# Side-chain edits in a nanobody against a dinitrogenase iron-molybdenum cofactor biosynthesis protein

Target sequence: MRIAIPIMQDNEEAEISPHFGRAPFFAIFDSETKEISFIKNTSEHFGGHGKPAEVIAEQKPDIVFALDMGSKAIAVFESYNIKVKTGECLTLKDVIDSKDMLDELESSCGH

Starting nanobody (VHH) sequence: DVQLQASGGGSVQAGGSLRLSCVASQNLSLDAILGWYRQVPGSQRERVALIHLGRTSYAGSVEGRFTISRDNAKNSIYLQMNNLKPEDSAVYYCRAFYLPEYWGQGTQVTVSS

Here is the predicted structure of the unmutated complex.
Amino acid sequence: MRIAIPIMQDNEEAEISPHFGRAPFFAIFDSETKEISFIKNTSEHFGGHGKPAEVIAEQKPDIVFALDMGSKAIAVFESYNIKVKTGECLTLKDVIDSKDMLDELESSCGH
Amino acid sequence: DVQLQASGGGSVQAGGSLRLSCVASQNLSLDAILGWYRQVPGSQRERVALIHLGRTSYAGSVEGRFTISRDNAKNSIYLQMNNLKPEDSAVYYCRAFYLPEYWGQGTQVTVSS
């Protein structure tokens, strides 16, 4: 199982970014290999043509974790059949430890 | 600039309780993650507890004993520390972060056996 997580630093001690699209980094955790890879979010600063959701969807995670996510990003993940989850997690370690107990993320009401 | 002021430290015997407070001089961003960290001399600062919009996260060594809370009306966060142990002795710092990041001055907690 591969899970994508928006994070504030590119290391294993990272706190989760409160907003998916504005996260400075993303982590991809592979629960089979226990490996974590880090991706810098260049599109937060208008990196040309990519959107964060599409960049992460191309990594083919099974799940994306977020504390909050805009409806456009949710729609992108739904179009790739990628589940968007949330939970009582504020660190990368929290998400890794709780990966089997996450809840469905509802879209924010335009906030 | 936002100033964070931590207080409530002191000396207590093992098994005792303390409550730390951290007051911000201005309203913090709604999206800020707030937290408590601690440092023993010669070691790196370690994360103790975080809070964001009602969500909390705790270091394993303090889970079940410490509780972080926030009072939005007072621009304050708190750390209730129960069943204190000598290994909890450290300087405790509060932190507010998203962008930009702010740190408070530390408050010393000393737990005697």
């Amino acid at each position: 199982m591969r899970i994508a997580i928006p994070i504030m630093q590119d290391n294993e001690e990272a706190e989760i970014s409160p907003h998916f699209g504005r996260a400075p980094f993303f982590a991809i955790f592979d629960s089979e290999t226990k490996e974590i890879s880090f991706i810098k979010n260049t599109s937060e600063h208008f990196g040309g043509h990519g959107k964060p959701a599409e960049v992460i969807a191309e990594q083919k995670p099974d799940i994306v974790f977020a504390l909050d996510m805009g409806s456009k990003a949710i729609a992108v993940f739904e179009s790739y059949n990628i589940k968007v989850k949330t939970g009582e997690c504020l660190t990368l370690k929290d998400v890794i430890d709780s990966k089997d107990m996450l809840d469905e993320l509802e879209s924010s009401c335009g906030h | 600039d936002v100033q964070l002021q931590a207080s409530g430290g002191g000396s207590v015997q093992a098994g005792g309780s303390l409550r730390l407070s951290c007051v911000a001089s201005q309203n913090l961003s709604l999206d800020a993650i707030l937290g408590w960290y601690r440092q023993v001399p010669g070691s790196q600062r370690e994360r103790v507890a975080l809070i964001h919009l009602g969500r909390t996260s705790y270091a394993g060594s303090v889970e079940g004993r410490f509780t972080i809370s926030r009072d939005n009306a007072k621009n304050s966060i708190y750390l209730q520390m129960n069943n204190l142990k000598p290994e909890d002795s450290a300087v405790y710092y509060c932190r507010a972060f998203y962008l930009p990041e702010y740190w408070g001055q530390g408050t010393q907690v000393t737990v005697s056996s």

The target is a dinitrogenase iron-molybdenum cofactor biosynthesis protein, or possibly one domain of it. All structures and outcomes here are computed, and none is measured. Residues are numbered sequentially along each chain, without an antibody numbering scheme.

The site consists mostly of loops. In the starting model, the binder's CDR2 residues Leu50, His52, Arg55 and Ser57 gather around target Leu90. Binder Tyr37, Arg47, Arg95 and Phe97 surround the acidic target residue Glu15, while binder Asp31, Ile33 and Tyr98 meet the target at Pro18 and His19. Each mutant is made from the best design so far and compared with it.

## CDR3 and CDR2 across the target loops

With the starting design as the baseline, Tyr98→Trp leaves predicted affinity about the same. The CDR3 tyrosine rests against target Pro18 and His19, whereas the larger tryptophan finds no lasting contact. This suggests that the tyrosine's packing contributes little here. Tyr98 stays.

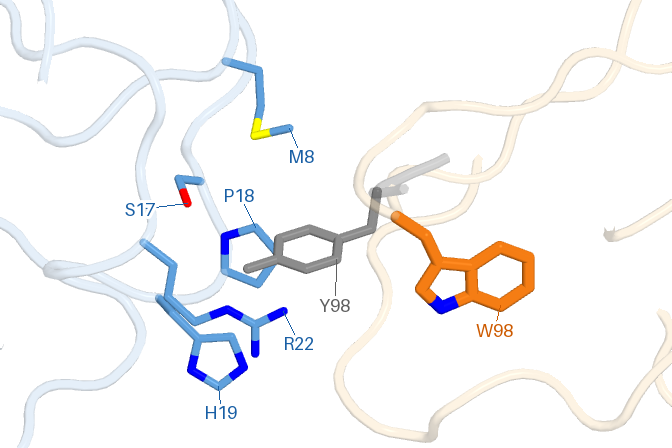
Tyr98→Trp near target Pro18, His19 and Arg22, with the old side chain in gray, the new one in orange and target residues in blue. These views use one predicted model apiece and draw its polar contacts as dashes; a bond that most other predictions lack is treated as absent in the text.

Arg55→His with Phe97→Trp yields a binder predicted to grip the target less firmly. Beforehand, binder Arg55 lies against target Leu67 and Leu90 and hydrogen-bonds to the Gly87 backbone, and binder Phe97 covers target Glu15. The mutant cannot be placed reliably on the target, and this pair alone does not show which edit is responsible. Neither is kept.

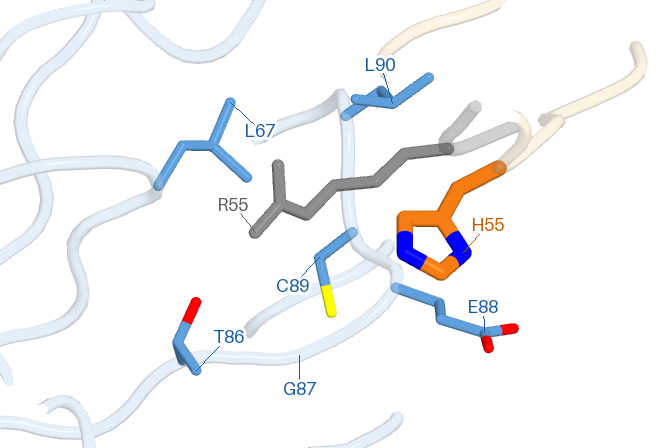
Arg55→His beside target Leu67, Gly87 and Leu90.

Leu50→Tyr with Phe97→Thr strongly disfavors predicted binding. The original side chains touch target Leu90 and Glu15, respectively, and the mutant has no dependable bound model. Crowding by the new CDR2 ring, loss of the CDR3 ring, or both could account for the drop. The pair is discarded.

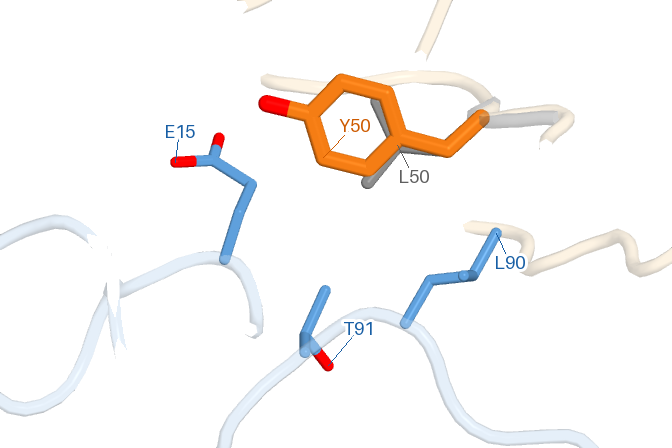
Leu50→Tyr, with the mutant laid onto the earlier design's pose, near target Glu15, Leu90 and Thr91.

For Thr56→Gly, the prediction is greatly reduced binding. This CDR2 threonine only grazes target Glu88 and Leu90, and the mutant's placement is uncertain, so contacts do not explain the loss. Glycine allows far more backbone freedom than a β-branched residue and may loosen the loop. Thr56 is retained.

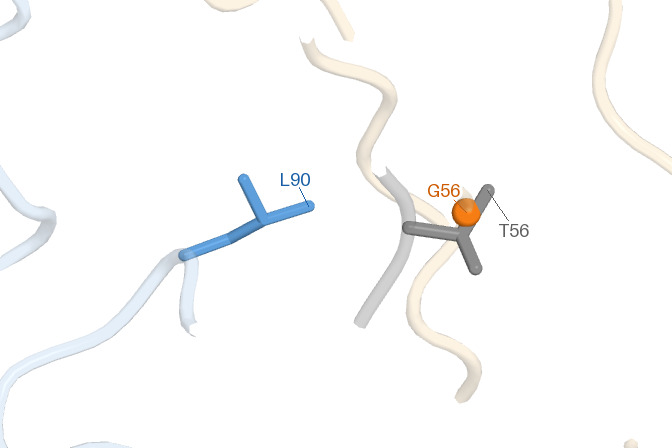
Thr56→Gly next to target Leu90.

In a word, the predicted result of Arg55→His alone is worse. No reliable complex emerges, and the shorter histidine may be unable to reach the target's Gly87 backbone or cover its Leu67 and Leu90 as arginine does. This edit is thus enough to cause a decline without Phe97→Trp, and it is not adopted.

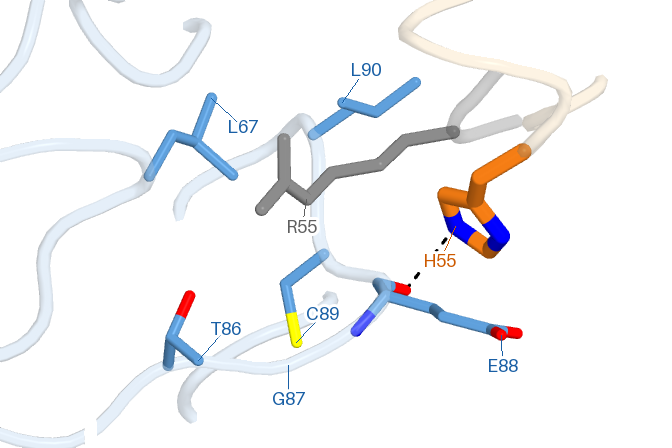
Arg55→His with target Leu67 and the stretch from Thr86 to Leu90.

Relative to the best design so far, Gly54→Arg holds predicted affinity near baseline. Either residue at this CDR2 position only brushes target Glu88, so the added positive charge gains no salt bridge. Elsewhere, binder Asp31 and Tyr98 stop packing against target His19 and Pro18, respectively, at no evident cost. Gly54 stays.

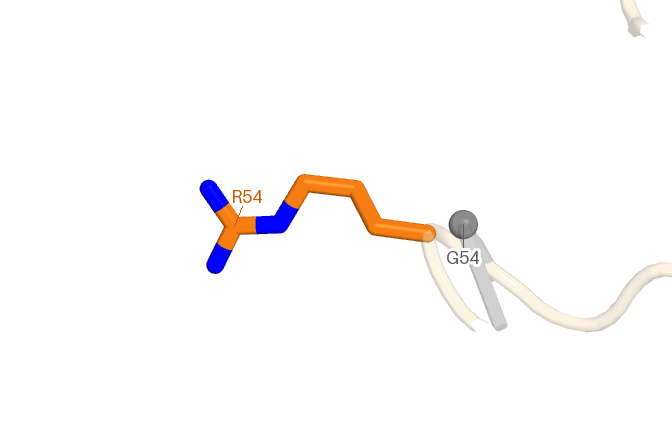
Gly54→Arg, with no target residue close enough to be drawn.

## The acidic residues and target Leu90

Asp31→Asn with Ser57→Lys gives a binder expected to hold the target about as firmly. In CDR1, residue 31 gives up its hydrogen bond and packing with target His19 and only skims Pro18 and Asp68. In CDR2, lysine keeps serine's contact with target Leu90 and replaces its hydrogen bond to Asp94 with a salt bridge. Binder Phe97 gains packing with target Pro18, and binder Leu99 with target His19 and Arg22, while binder Arg55 leaves target Leu67 and Leu90. These changes may offset one another, and the pair is not carried forward.

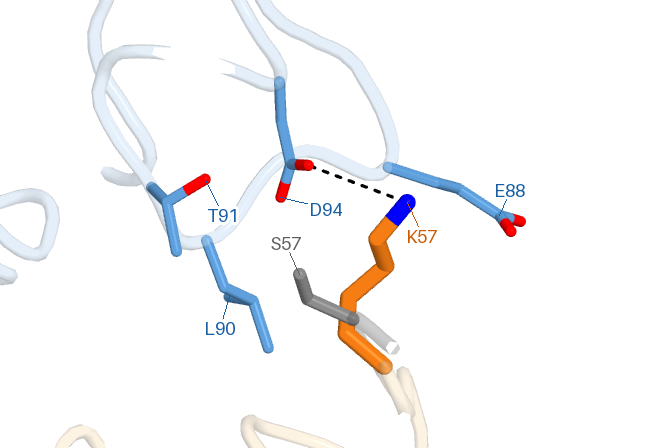
Ser57→Lys near target Glu88, Leu90, Thr91 and Asp94.

Arg95→Tyr in CDR3 heavily disfavors modelled binding. Arginine forms a salt bridge with target Glu15, which a neutral tyrosine cannot reproduce, and the mutant has no well-defined position on the target. Either the lost charge or the fit of a rigid ring could be the cause. Arg95 is kept.

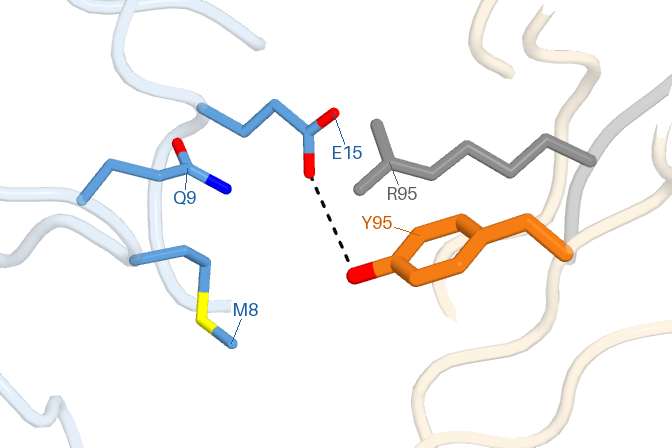
Arg95→Tyr near target Met8, Gln9 and Glu15.

The computed call for Leu50→His is much weaker binding. Leucine offers a nonpolar surface to target Leu90, while the histidine mutant cannot be positioned with confidence. Together with the earlier mutant carrying tyrosine here, this suggests that a ring fits poorly at position 50. The edit is dropped.

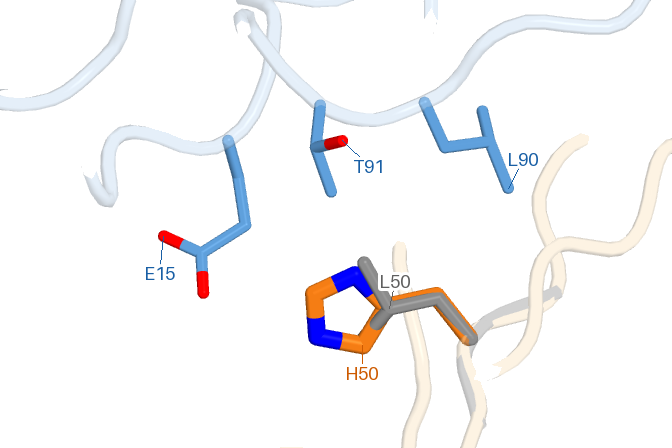
Leu50→His, with the mutant laid onto the earlier design's pose, beside target Glu15, Leu90 and Thr91.

Put briefly, His52→Lys is predicted to be far worse. The CDR2 histidine lies against target Leu90, and no trustworthy arrangement is found for the lysine mutant. A flexible, charged side chain is plausibly a poor substitute for a ring on this hydrophobic surface. The edit is rejected.

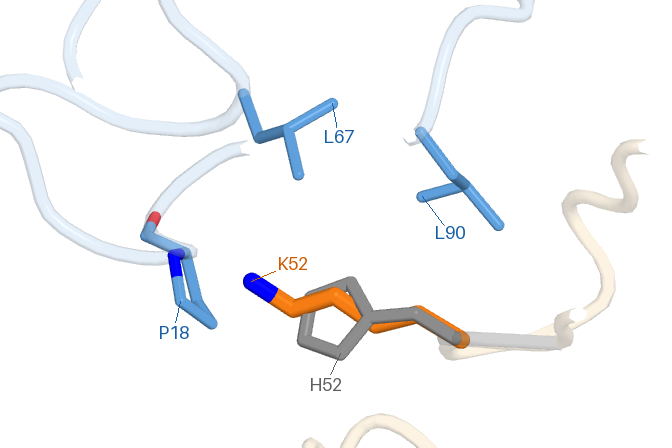
His52→Lys, with the mutant laid onto the earlier design's pose, near target Pro18, Leu67 and Leu90.

Against the best design so far, still the starting sequence, Leu50→Asn with Phe97→Leu keeps computed affinity roughly level. Binder Asn50 still contacts target Leu90, and residue 97 moves from target Glu15 to Met8 and Pro18. Binder Ile33 and Tyr37 gain packing with target Leu67 and Glu15, respectively, and the binder's Leu99 backbone hydrogen-bonds to target Arg22. In exchange, binder Asp31 loses target His19, and binder Arg47 loses its hydrogen bond to the target's Glu13 backbone. Position 50 therefore tolerates a polar residue of about leucine's size, at least in this pairing. Neither edit is kept.

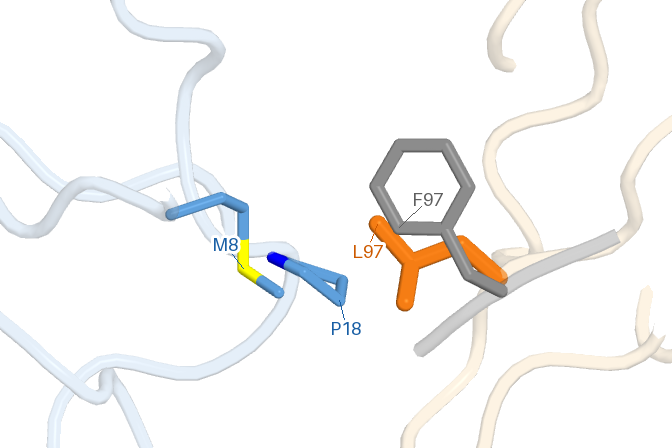
Phe97→Leu, with the old binder laid onto the new pose, near target Met8 and Pro18.

## From target Pro18 and Leu67 to Asp94

Ile33→Thr produces a binder predicted to grip the target more firmly. The CDR1 isoleucine presses against target Pro18, whereas threonine only lightly touches Pro18 and Leu67. Binder Asp31 also stops packing against target His19. The lighter contact does not itself explain the gain, although a smaller, more polar residue may let neighboring side chains settle better. This mutant becomes the best design so far.

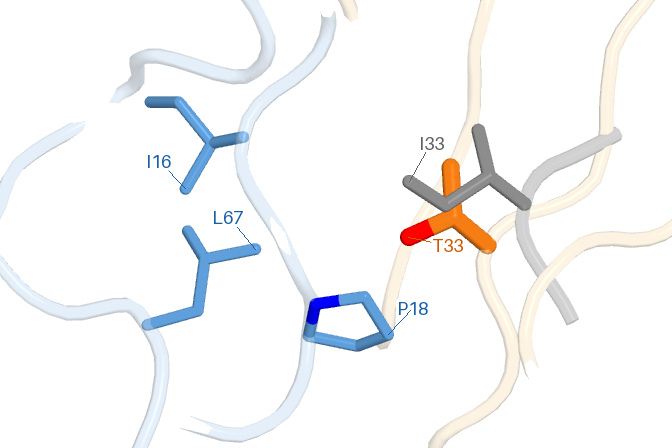
Ile33→Thr near target Ile16, Pro18 and Leu67.

His52→Tyr in CDR2 favors predicted binding. Histidine by now contacts target Leu67 and Leu90, and tyrosine keeps these while extending to Pro18. The longer aromatic side chain probably covers this nonpolar patch more fully. Binder Leu50 and Tyr98 also gain packing with target Glu15 and Met8, respectively. The improvement comes even though binder Arg95 loses its salt bridge to target Glu15 and binder Asp31 approaches the like-charged target Asp68. Tyr52 is carried forward with Thr33.

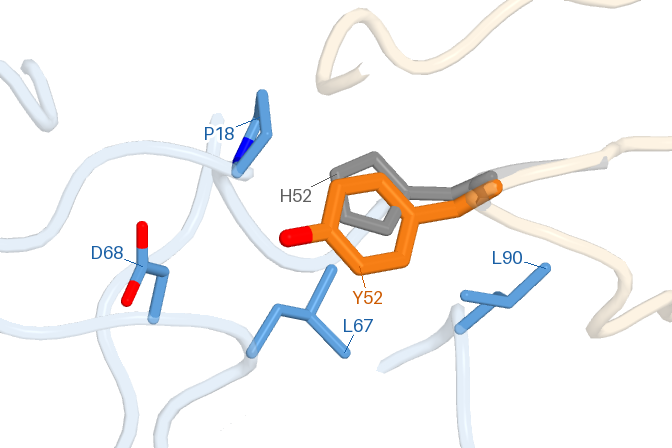
His52→Tyr among target Pro18, Leu67, Asp68 and Leu90.

For Arg55→Tyr, the prediction is little change in binding. In this background, arginine hydrogen-bonds to target Thr86 and the Gly87 backbone and lies along Gly87, Glu88 and Leu90. Tyrosine loses those bonds but keeps the packing and adds target Leu67, while the binder's Thr56 backbone gains a hydrogen bond to target Glu88. Tyrosine may have enough reach to compensate where histidine does not. Arg55 stays.

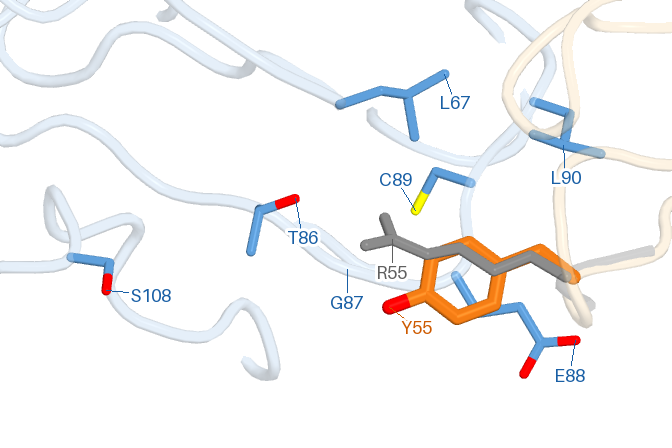
Arg55→Tyr beside target Leu67, Thr86, Gly87, Glu88 and Leu90.

The modelled verdict on Ser57→Lys alone is far worse. Lysine keeps serine's contact with target Leu90 and exchanges the hydrogen bond to Asp94 for packing and a salt bridge. Binder Arg95 also regains target Glu15. Lost are the salt bridge from binder Arg47 to target Glu13, the hydrogen bond from binder Arg55 to target Thr86, and the packing of binder Tyr98 on target Met8. These mixed changes do not clearly explain so large a drop, and Ser57 is retained.

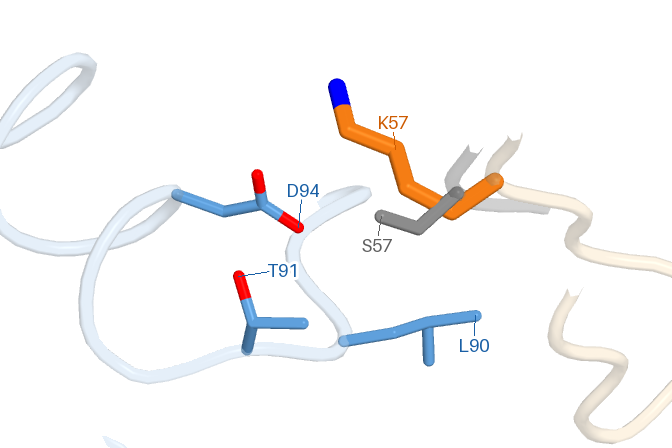
Ser57→Lys near target Leu90, Thr91 and Asp94.

With the best design so far as the baseline, Tyr52→Trp lowers predicted affinity. Tryptophan keeps the contacts with target Pro18, Leu67 and Leu90 and adds Asp68, and binder Arg95 recovers its salt bridge to target Glu15. More contact does not help here, perhaps because the bulkier indole fits less well or shields the target's Asp68 carboxylate from water. Tyr52 stays.

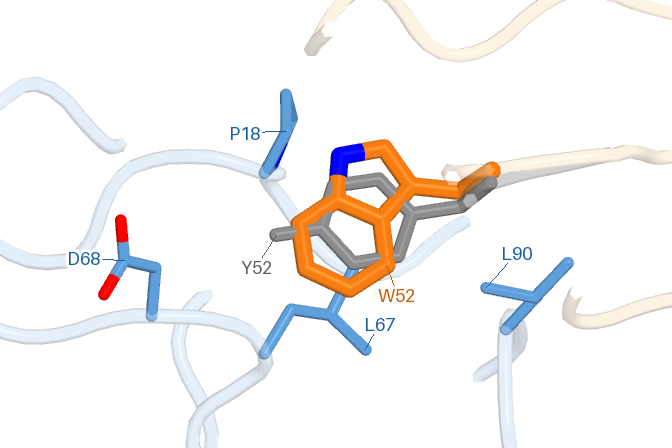
Tyr52→Trp among target Pro18, Leu67, Asp68 and Leu90.

## CDR1 and the charged edges of the site

Asp31→Asn with Leu99→Asp yields a binder expected to hold the target more tightly. Asparagine removes the negative charge near target Asp68 and makes only glancing contact with it, Pro18 and His111. In CDR3, Leu99 has no consistent partner, whereas Asp99 lies against target Arg22 and forms a salt bridge with it. Binder Arg95 regains its bridge to target Glu15, while binder Tyr98 loses packing with target Met8 and hydrogen bonds to Ser17 and the Arg22 backbone. Better charge matching is a likely explanation, but neither edit can be credited separately. Both are carried forward.

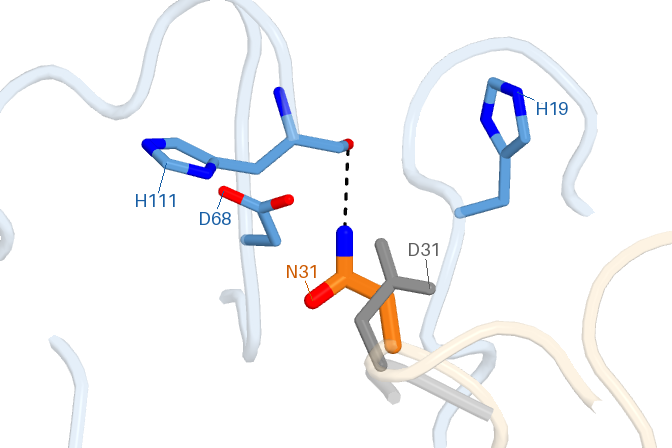
Asp31→Asn near target His19, Asp68 and His111.

The reversion Thr33→Ile strongly disfavors computed binding. Isoleucine again presses on target Pro18, which threonine only grazes, while binder Leu50 and Asp99 lose packing with target Glu15 and Arg22, respectively. This agrees with the forward edit and suggests that extra bulk here disturbs the fit elsewhere. Thr33 is kept.

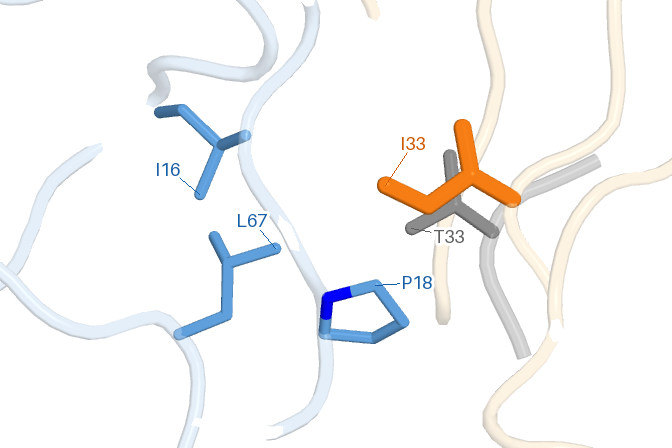
Thr33→Ile near target Ile16, Pro18 and Leu67.

The predicted call for Leu30→Ile with Ser57→Lys is essentially unchanged binding. Neither residue at CDR1 position 30 makes a stable contact. Lysine replaces serine's hydrogen bond to target Asp94 with packing and a salt bridge, and leaves Leu90. Binder Arg47 again loses its salt bridge to target Glu13, and binder Arg55 its hydrogen bond to target Thr86, so those losses alone cannot explain the earlier drop with Lys57. The pair is not adopted.

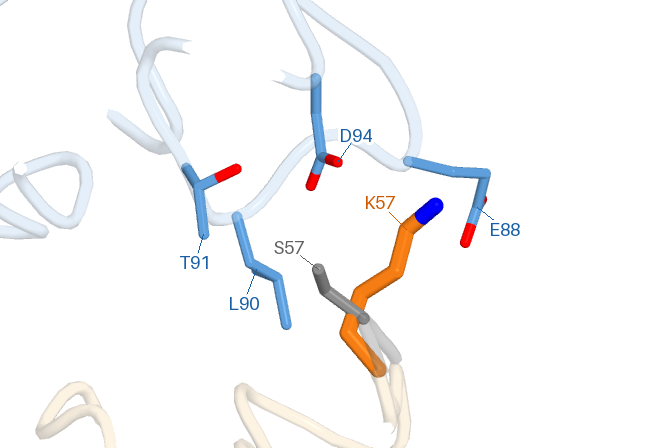
Ser57→Lys beside target Glu88, Leu90, Thr91 and Asp94.

## The whole interface

The best design overall carries Asp31→Asn, Ile33→Thr, His52→Tyr and Leu99→Asp. It is predicted to bind far better than the starting nanobody, and its interface is modelled with confidence.

Final sequence: DVQLQASGGGSVQAGGSLRLSCVASQNLSLNATLGWYRQVPGSQRERVALIYLGRTSYAGSVEGRFTISRDNAKNSIYLQMNNLKPEDSAVYYCRAFYDPEYWGQGTQVTVSS

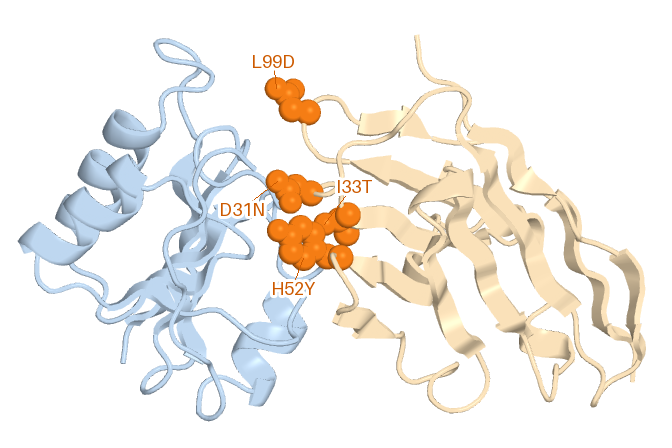
The whole final complex, with the target in pale blue, the binder in pale orange and side chains that differ from the start as orange spheres.

The predictions favor a binder that covers the target's nonpolar Pro18, Leu67 and Leu90 with closely fitted side chains. At binder position 52, tyrosine does better than histidine or tryptophan, and nearby position 33 prefers threonine to isoleucine. Position 50 suits leucine, with asparagine tolerated alongside Leu97. Position 55 accepts a long side chain, arginine or tyrosine, along the target's Gly87 and Glu88.

Around this patch, the predictions favor complementary charges and hydrogen bonds. Binder Arg95 and the unedited framework residues Tyr37 and Arg47 engage target Glu15, and Arg47 also pairs with target Glu13. Binder Ser57 hydrogen-bonds to target Asp94. A neutral residue 31 near target Asp68 and an acidic residue 99 facing target Arg22 are favored as a pair. Binder Phe97 and Tyr98 cover the target around Met8, Pro18 and His19, although each tolerates some change.

The binder residues to avoid, by these predictions, are histidine at 50 or 55, lysine at 52, glycine at 56 and tyrosine at 95. No mutant with lysine at 57 improves despite its salt bridge, so an added contact is not sufficient evidence of a better design.